A surface that mixes greasy side chains with acids and amides poses a double problem: a partner must cover the nonpolar groups while replacing the water stripped from the polar ones. Such a site, built from helices, strands and loops, lies on the target, a DUF5318 domain-containing protein from Actinomycetes.

Target sequence: MRTQRQVVDYSLQKRAVLRDVHNGKVGTLEVCDASPYLKNAARFHGEPTDDRCPVCRRDNLTLVHYIYGDELKQSAGQARKLAELPVLAMTLREFQVFVVEVCQSCAWNHLIEQYLLGRDALNADELDQGGAVASSASGRHRETGSSSQRREGRQ

Starting 66-residue minibinder: MRYPYLQMQIMFLDGYMFIVRKYKLEDGSYLYKVQLLAPDKPEEYNLKAKNKKELIEKLRKARREQ

Predicted complex (target, then binder):
Amino acid sequence: MRTQRQVVDYSLQKRAVLRDVHNGKVGTLEVCDASPYLKNAARFHGEPTDDRCPVCRRDNLTLVHYIYGDELKQSAGQARKLAELPVLAMTLREFQVFVVEVCQSCAWNHLIEQYLLGRDALNADELDQGGAVASSASGRHRETGSSSQRREGRQ
Amino acid sequence: MRYPYLQMQIMFLDGYMFIVRKYKLEDGSYLYKVQLLAPDKPEEYNLKAKNKKELIEKLRKARREQ
Repeated sequence: MRTQRQVVDYSLQKRAVLRDVHNGKVGTLEVCDASPYLKNAARFHGEPTDDRCPVCRRDNLTLVHYIYGDELKQSAGQARKLAELPVLAMTLREFQVFVVEVCQSCAWNHLIEQYLLGRDALNADELDQGGAVASSASGRHRETGSSSQRREGRQ
Repeated sequence: MRYPYLQMQIMFLDGYMFIVRKYKLEDGSYLYKVQLLAPDKPEEYNLKAKNKKELIEKLRKARREQ
């Protein structure tokens, strides 16, 4: 995924609950509660991983990518394959992606990440490369600013 | 002390998408902190419920009263 913006990582929250599951303070039934809707999304639109379920340890986790945003209209809240996201990001101005891990066997699930995609994220990155505006230091930004019509990755 | 954290989920209800944080209460019920996923219209609810069915009933009621 190119040009993810406003990334939020929920891994600390996930580790906290898993610690309590593993030390017996929290029962597995309380955390293995994936809905049929989420399990169906994982089945038909999920991205398989090589990461073993941290609760049952008998199956690998699946990632579900939900999309949400004003331009999505009736598609808002749908699960999409990872490969569809770059096409959407070049077409739509802005939308959110929510990444959920799920075990299809024991029903463990947790929100793990959210981020912003879209042409506005690409445009913001392009402006940051221009550097004339009071931009902050990023891994690859420049201090000189130019708002440029040379949009790499635009198709 | 803070309530033990149990879960963070995405929930679809009535055409809307929510982030739900679940905490265990001492009486065996749960506190649900529910956040509507809308870029320009944040809604948040703190709802005590025994299960997801009761949560949904309370959430629908709270949203109608806005």

Every structure and every effect on binding described here came from computation, not experiment. The binder met the target mainly through its first two strands and a loop. All changes were made in the binder, each set applied to the best design so far, the current lead.

The first variant combined Ile10→Gly in the first strand with Ala38→Trp in the loop. The bottom line was far poorer predicted binding. Ile10 had rested against target Tyr66, Phe98 and Leu111, while Ala38 had grazed target Tyr68. No reliable complex emerged, perhaps because glycine both removes a hydrophobic side chain and loosens a strand.

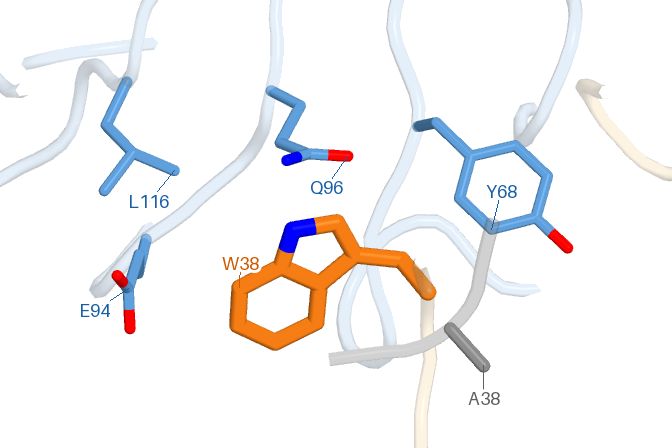
Ala38→Trp near target Tyr68, Glu94, Gln96 and Leu116, with the old side chain gray, the new one orange and target residues blue. Each close-up shows one of several predicted models, with close polar atoms joined by dashes; the description keeps to bonds found in a majority of the models.

Next came Gln7→Glu and Gln9→Met, both in the first strand. Relative to the current lead, predicted affinity fell sharply, and the binder could not be placed with confidence. Both glutamines had hydrogen-bonded to target Asp33 and Asn109. Neither replacement offers an amide's hydrogen-bond donors, and glutamate may also have repelled the aspartate.

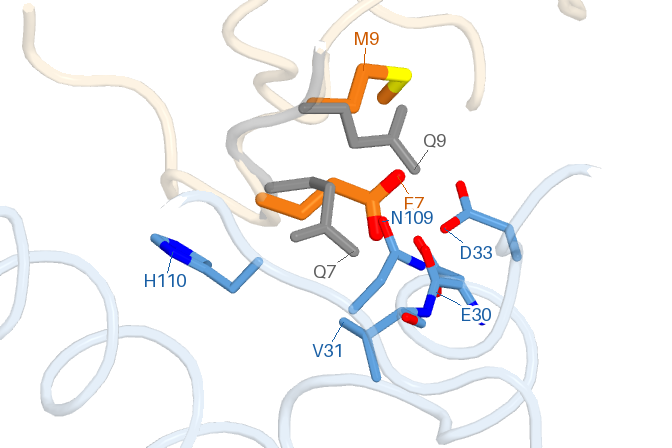
Gln7→Glu and Gln9→Met, laid onto the earlier design's pose, with target Val31, Asp33 and Asn109.

With Met8→Val and Phe12→His, predicted binding improved. Val8 kept methionine's contacts with target Tyr10, Gln13 and Leu111, including the backbone pairing with Leu111, and added packing and a backbone hydrogen bond to target His110. His12 stayed against target Tyr37, reached target Tyr66 and hydrogen-bonded to the backbone of target Gly77. Valine favors strands, and histidine is a ring with polar atoms, so either might have helped. Both were carried forward.

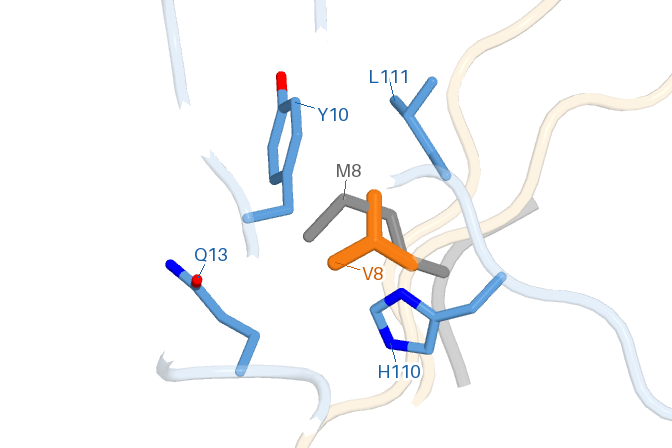
Met8→Val among target Tyr10, Gln13, His110 and Leu111.

Val8→Asn with Lys24→Pro gave much poorer predicted binding. Asn8 kept the backbone pairing but lost target Gln13 and His110. In the second strand, Pro24 forfeited the salt bridge to target Glu30, and binder Lys22 lost its bridge to target Asp33. Proline, lacking a backbone NH, may also have distorted the strand.

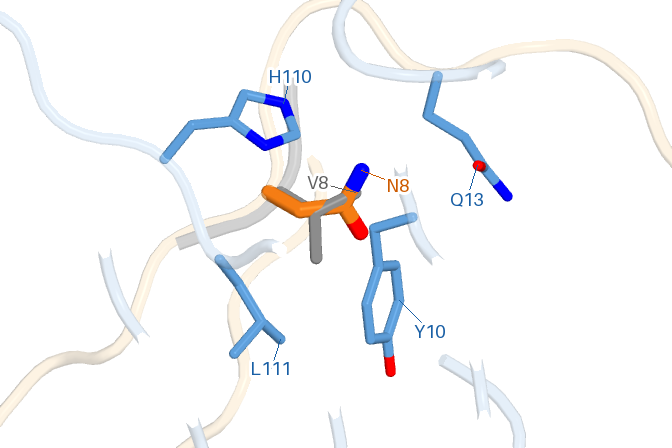
Val8→Asn with target Tyr10, Gln13, His110 and Leu111.

Another variant carried Leu6→Phe, Gln7→Phe, Ile19→Met and Arg21→Glu. Computed affinity dropped steeply. Phe7 gained contact with target Val17 but could not reproduce glutamine's hydrogen bonds to the backbone of target Val31 and Asn109. Met19 traded target Phe98 for Leu111, the binder shifted, and its Lys22 salt bridge disappeared, leaving no single cause identifiable.

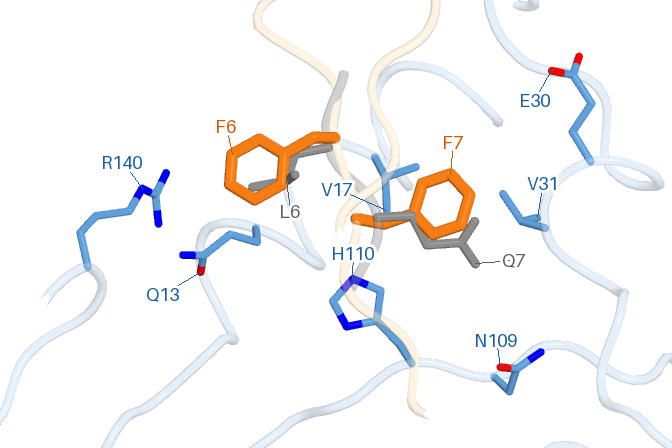
Gln7→Phe and Leu6→Phe near target Gln13, Val17, Val31 and Asn109.

Binding with the loop changes Leu37→Ile and Asp40→Asn was predicted to improve. Ile37 lay against target Tyr68 and Phe98, as leucine had, but lacked its backbone hydrogen bond to Tyr68. Neither residue at position 40 made lasting contact. The contacts did not explain the gain, and both changes entered the current lead.

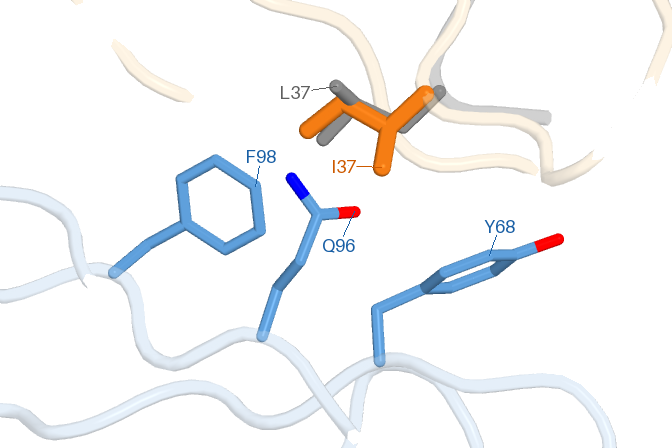
Leu37→Ile beside target Tyr68, Gln96 and Phe98.

For Leu6→Pro, Ile19→Thr, Lys22→His and Ile37→Leu together, the result was far weaker predicted binding. Pro6 gave up close packing with target Val17 and Val26, and Thr19 left target Phe98. His22 lost both the salt bridge to target Asp33 and a hydrogen bond to the backbone of target Glu30. These losses apparently outweighed Leu37's restored backbone bond.

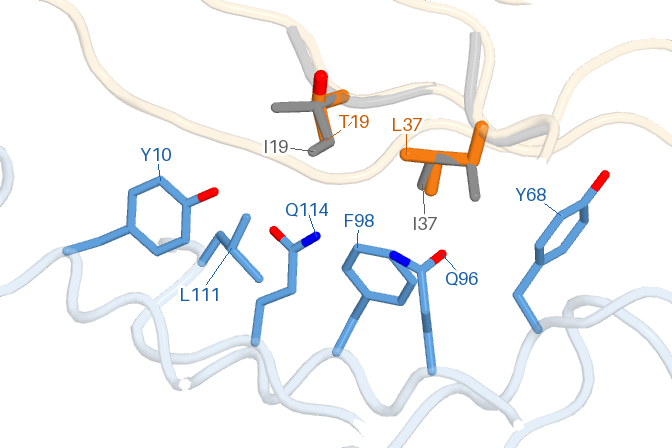
Ile37→Leu and Ile19→Thr near target Tyr68, Phe98 and Leu111.

Leu6→Met, Gln7→Glu, Gln9→His and Lys24→Arg greatly lowered predicted affinity. No trustworthy arrangement was found, so new contacts could not be read. As before, replacing both glutamines coincided with an unplaceable binder, suggesting that their hydrogen bonds helped position the first strand.

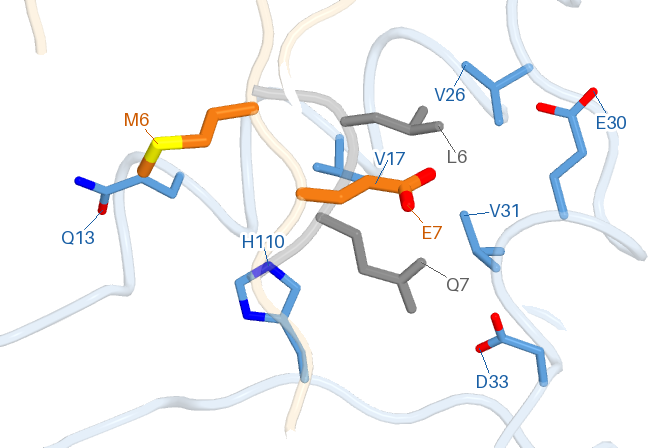
Gln7→Glu and Leu6→Met near target Val17, Val26, Val31 and Asp33.

With Arg21→Met in the second strand and Ala38→Leu in the loop, modelled binding worsened. Met21 lost only a glancing contact with target Tyr10, whereas Leu38 packed against target Tyr68 and binder Ile37 gained a backbone hydrogen bond there. The contacts left the decline unexplained.

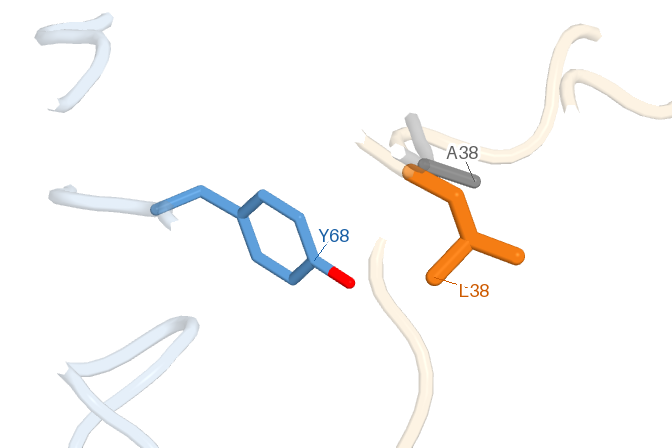
Ala38→Leu next to target Tyr68.

The outcome of Tyr5→Asp with Ala38→Tyr was poorer predicted binding. In the first strand, a ring that had leaned on target Gln13 became a carboxylate close to target Asp20, making charge repulsion a likely contributor. Tyr38, despite its size, only brushed target Tyr68, as alanine had.

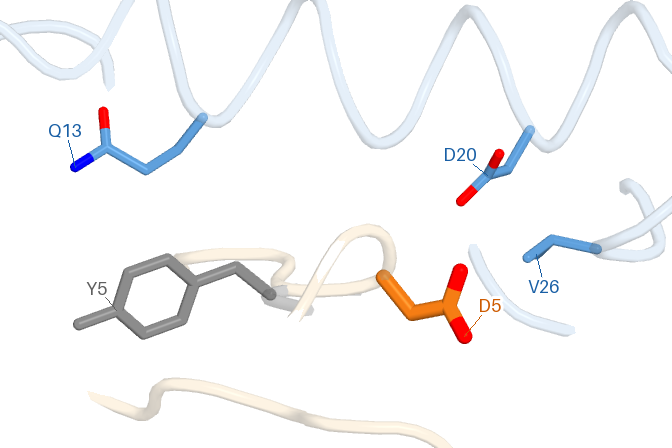
Tyr5→Asp near target Gln13, Asp20 and Val26.

His12→Ile was then paired with Lys22→His. Relative to the current lead, predicted affinity was lowered. Ile12 nestled against target Tyr37, Tyr66 and Gly77 but had no side-chain donor for the Gly77 backbone. His22, shorter than lysine and mostly neutral, lost hold of target Glu30 and Asp33. Either loss of polar contact could have been responsible.

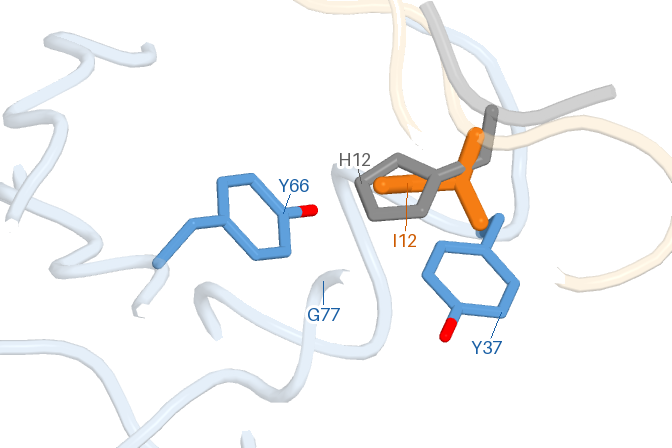
His12→Ile among target Tyr37, Tyr66 and Gly77.

Predicted binding with Val8→Met, Ile19→Leu, Ile37→Leu and Asn40→Gly worsened greatly. Met8 lost target Gln13 and His110, Leu19 left target Phe98, and Leu37 exchanged packing against target Tyr68 for a backbone hydrogen bond. Gly40 remained out of contact. Hydrogen bonds gained elsewhere did not compensate, suggesting that shape mattered even among similarly greasy residues.

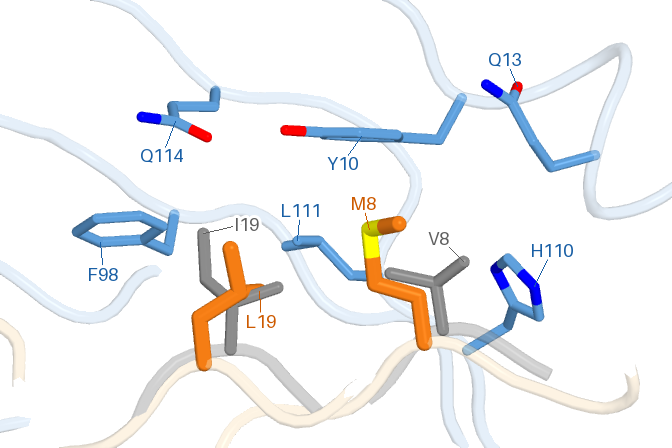
Val8→Met and Ile19→Leu near target Gln13, Phe98, His110 and Leu111.

Gln9→His with Lys24→Ile produced far poorer predicted binding. His9 merely skimmed target Leu111 instead of hydrogen-bonding to target Asp33 and Asn109, and Ile24 could not pair with target Glu30. Binder Gln7, Ile10 and Lys22 also lost contacts, as though these polar links had steadied their neighbors.

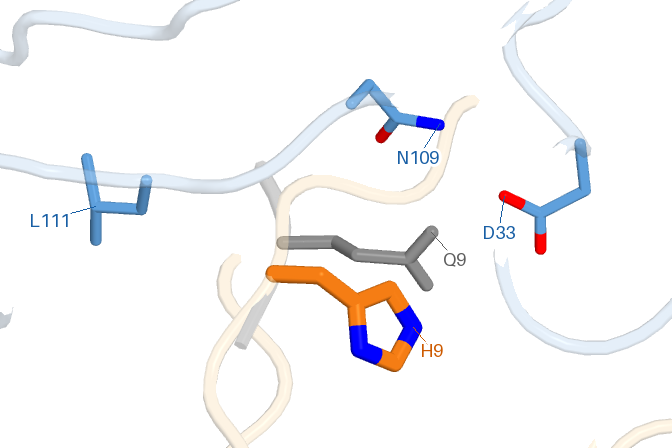
Gln9→His with target Asp33, Asn109 and Leu111.

A further variant combined Pro4→Ile, Leu6→Glu, Pro39→Ser and Leu55→Ala. Predicted affinity rose. In the first strand, Ile4 and Glu6 touched the target only lightly, but binder Tyr5 between them now packed against target Glu30 and Val31 and hydrogen-bonded to Glu30. In the loop, Ser39 replaced proline's packing with a hydrogen bond to target Asp70. Ala55, in the helix, made no lasting contact. The new polar bonds plausibly helped, and all four changes were kept.

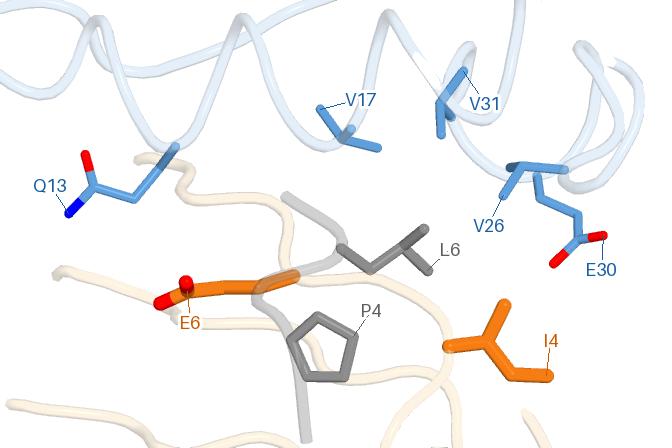
Leu6→Glu and Pro4→Ile near target Val17, Val26, Glu30 and Val31.

Computed binding with Val8→Met, His12→Phe, Ile37→Leu and Lys52→Thr worsened markedly. Met8 retained valine's contacts this time, and Leu37 regained its backbone bond. However, Phe12 lost the hydrogen bond to target Gly77, and Thr52, in the helix, gave up a salt bridge and hydrogen bond to target Asp33. Binder Ile10 also left target Tyr66 and Phe98, so the damage was probably shared.

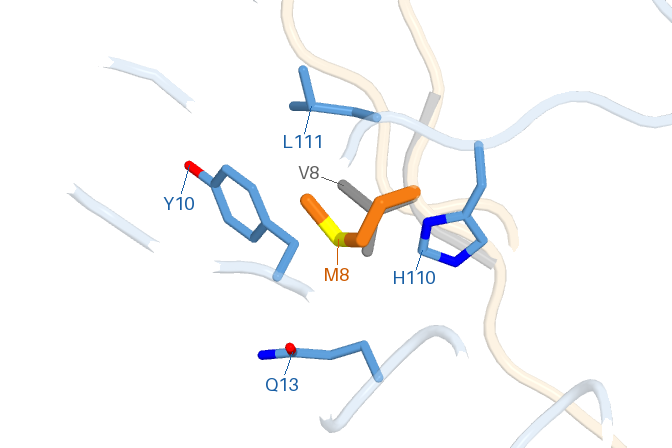
Val8→Met among target Tyr10, Gln13, His110 and Leu111.

For Val8→Ile and Ile37→Phe, the prediction was poorer binding. Both larger residues kept their predecessors' partners, but binder Ile10 lost target Phe98 and Leu111. Extra bulk nearby may have eased it off that hydrophobic patch.

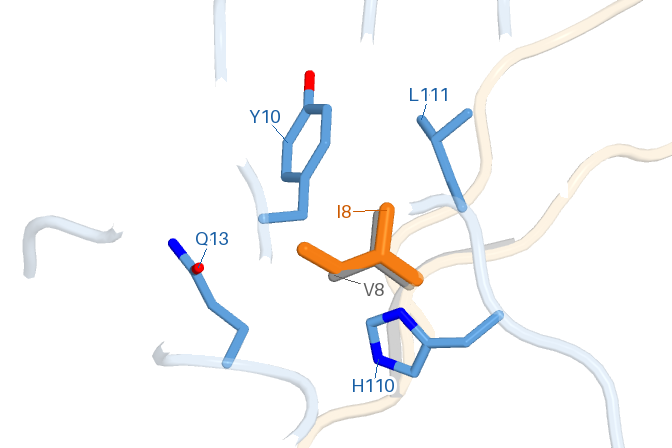
Val8→Ile with target Tyr10, Gln13, His110 and Leu111.

Gln7→Leu with Tyr30→Ile lowered expected affinity. Leu7 lay against target Val17, Val31 and Trp108 but surrendered glutamine's bonds to the target backbone. In the third strand, Ile30 lost tyrosine's hydrogen bond to target Glu30. Added nonpolar contact apparently did not repay these losses.

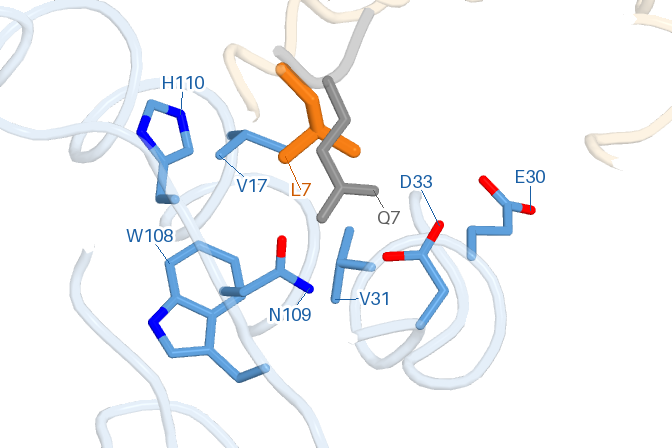
Gln7→Leu near target Val17, Val31, Trp108 and Asn109.

With Glu6→Tyr and Met17→Tyr, predicted binding worsened greatly. Tyr6 settled against target Gln13, while binder Tyr5 lost target Glu30. In the second strand, Tyr17 gained a hydrogen bond to the backbone of target Gly77 but lost methionine's contact with target Phe98, and binder His12 left target Tyr66. The rigid rings may have displaced their neighbors.

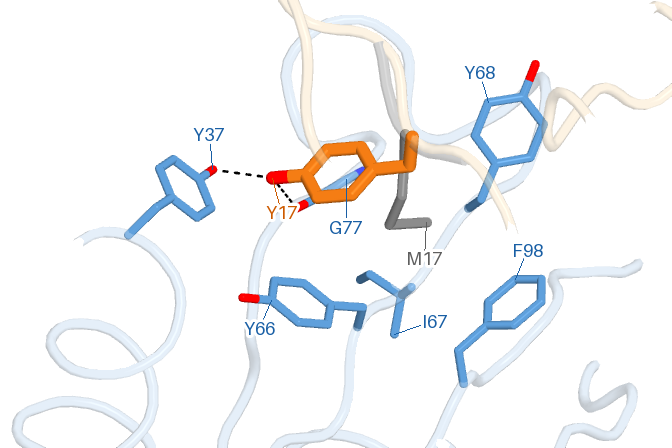
Met17→Tyr near target Tyr37, Tyr66, Gly77 and Phe98.

The best design overall thus carried Pro4→Ile, Leu6→Glu, Met8→Val, Phe12→His, Leu37→Ile, Pro39→Ser, Asp40→Asn and Leu55→Ala. Its interface was modelled with confidence, and its predicted binding was far better than the starting design's.

Final sequence: MRYIYEQVQIMHLDGYMFIVRKYKLEDGSYLYKVQLIASNKPEEYNLKAKNKKEAIEKLRKARREQ

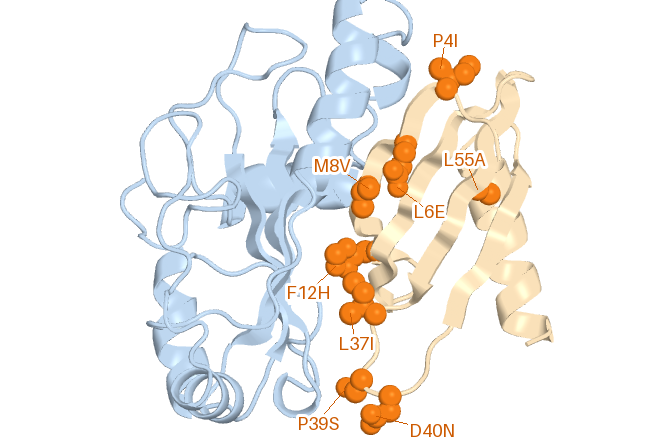
The final complex, with the target pale blue, the binder pale orange and side chains that differ from the start as orange spheres.

Because changes always came in groups, preferences at single positions remained inferences. The predictions favored a first strand of alternating character: compact Val8 paired with the backbone of target Leu111, Ile10 covering target Tyr66, Phe98, Val100 and Leu111, and the amides of Gln7 and Gln9 bonding to target Val31, Asp33 and Asn109. Binder Met17, Ile19 and Ile37 supplied aliphatic cover around target Phe98, and His12 offered a polar ring to the backbone of target Gly77. The target's acids were best met by lysines at binder positions 22, 24 and 52 and hydroxyls at 5, 30 and 39.

The predictions argued against replacing either glutamine, removing those lysines, putting an acid at binder position 5 near target Asp20, introducing glycine or proline into the contacting strands, and adding bulk at binder positions 8, 17, 37 or 38.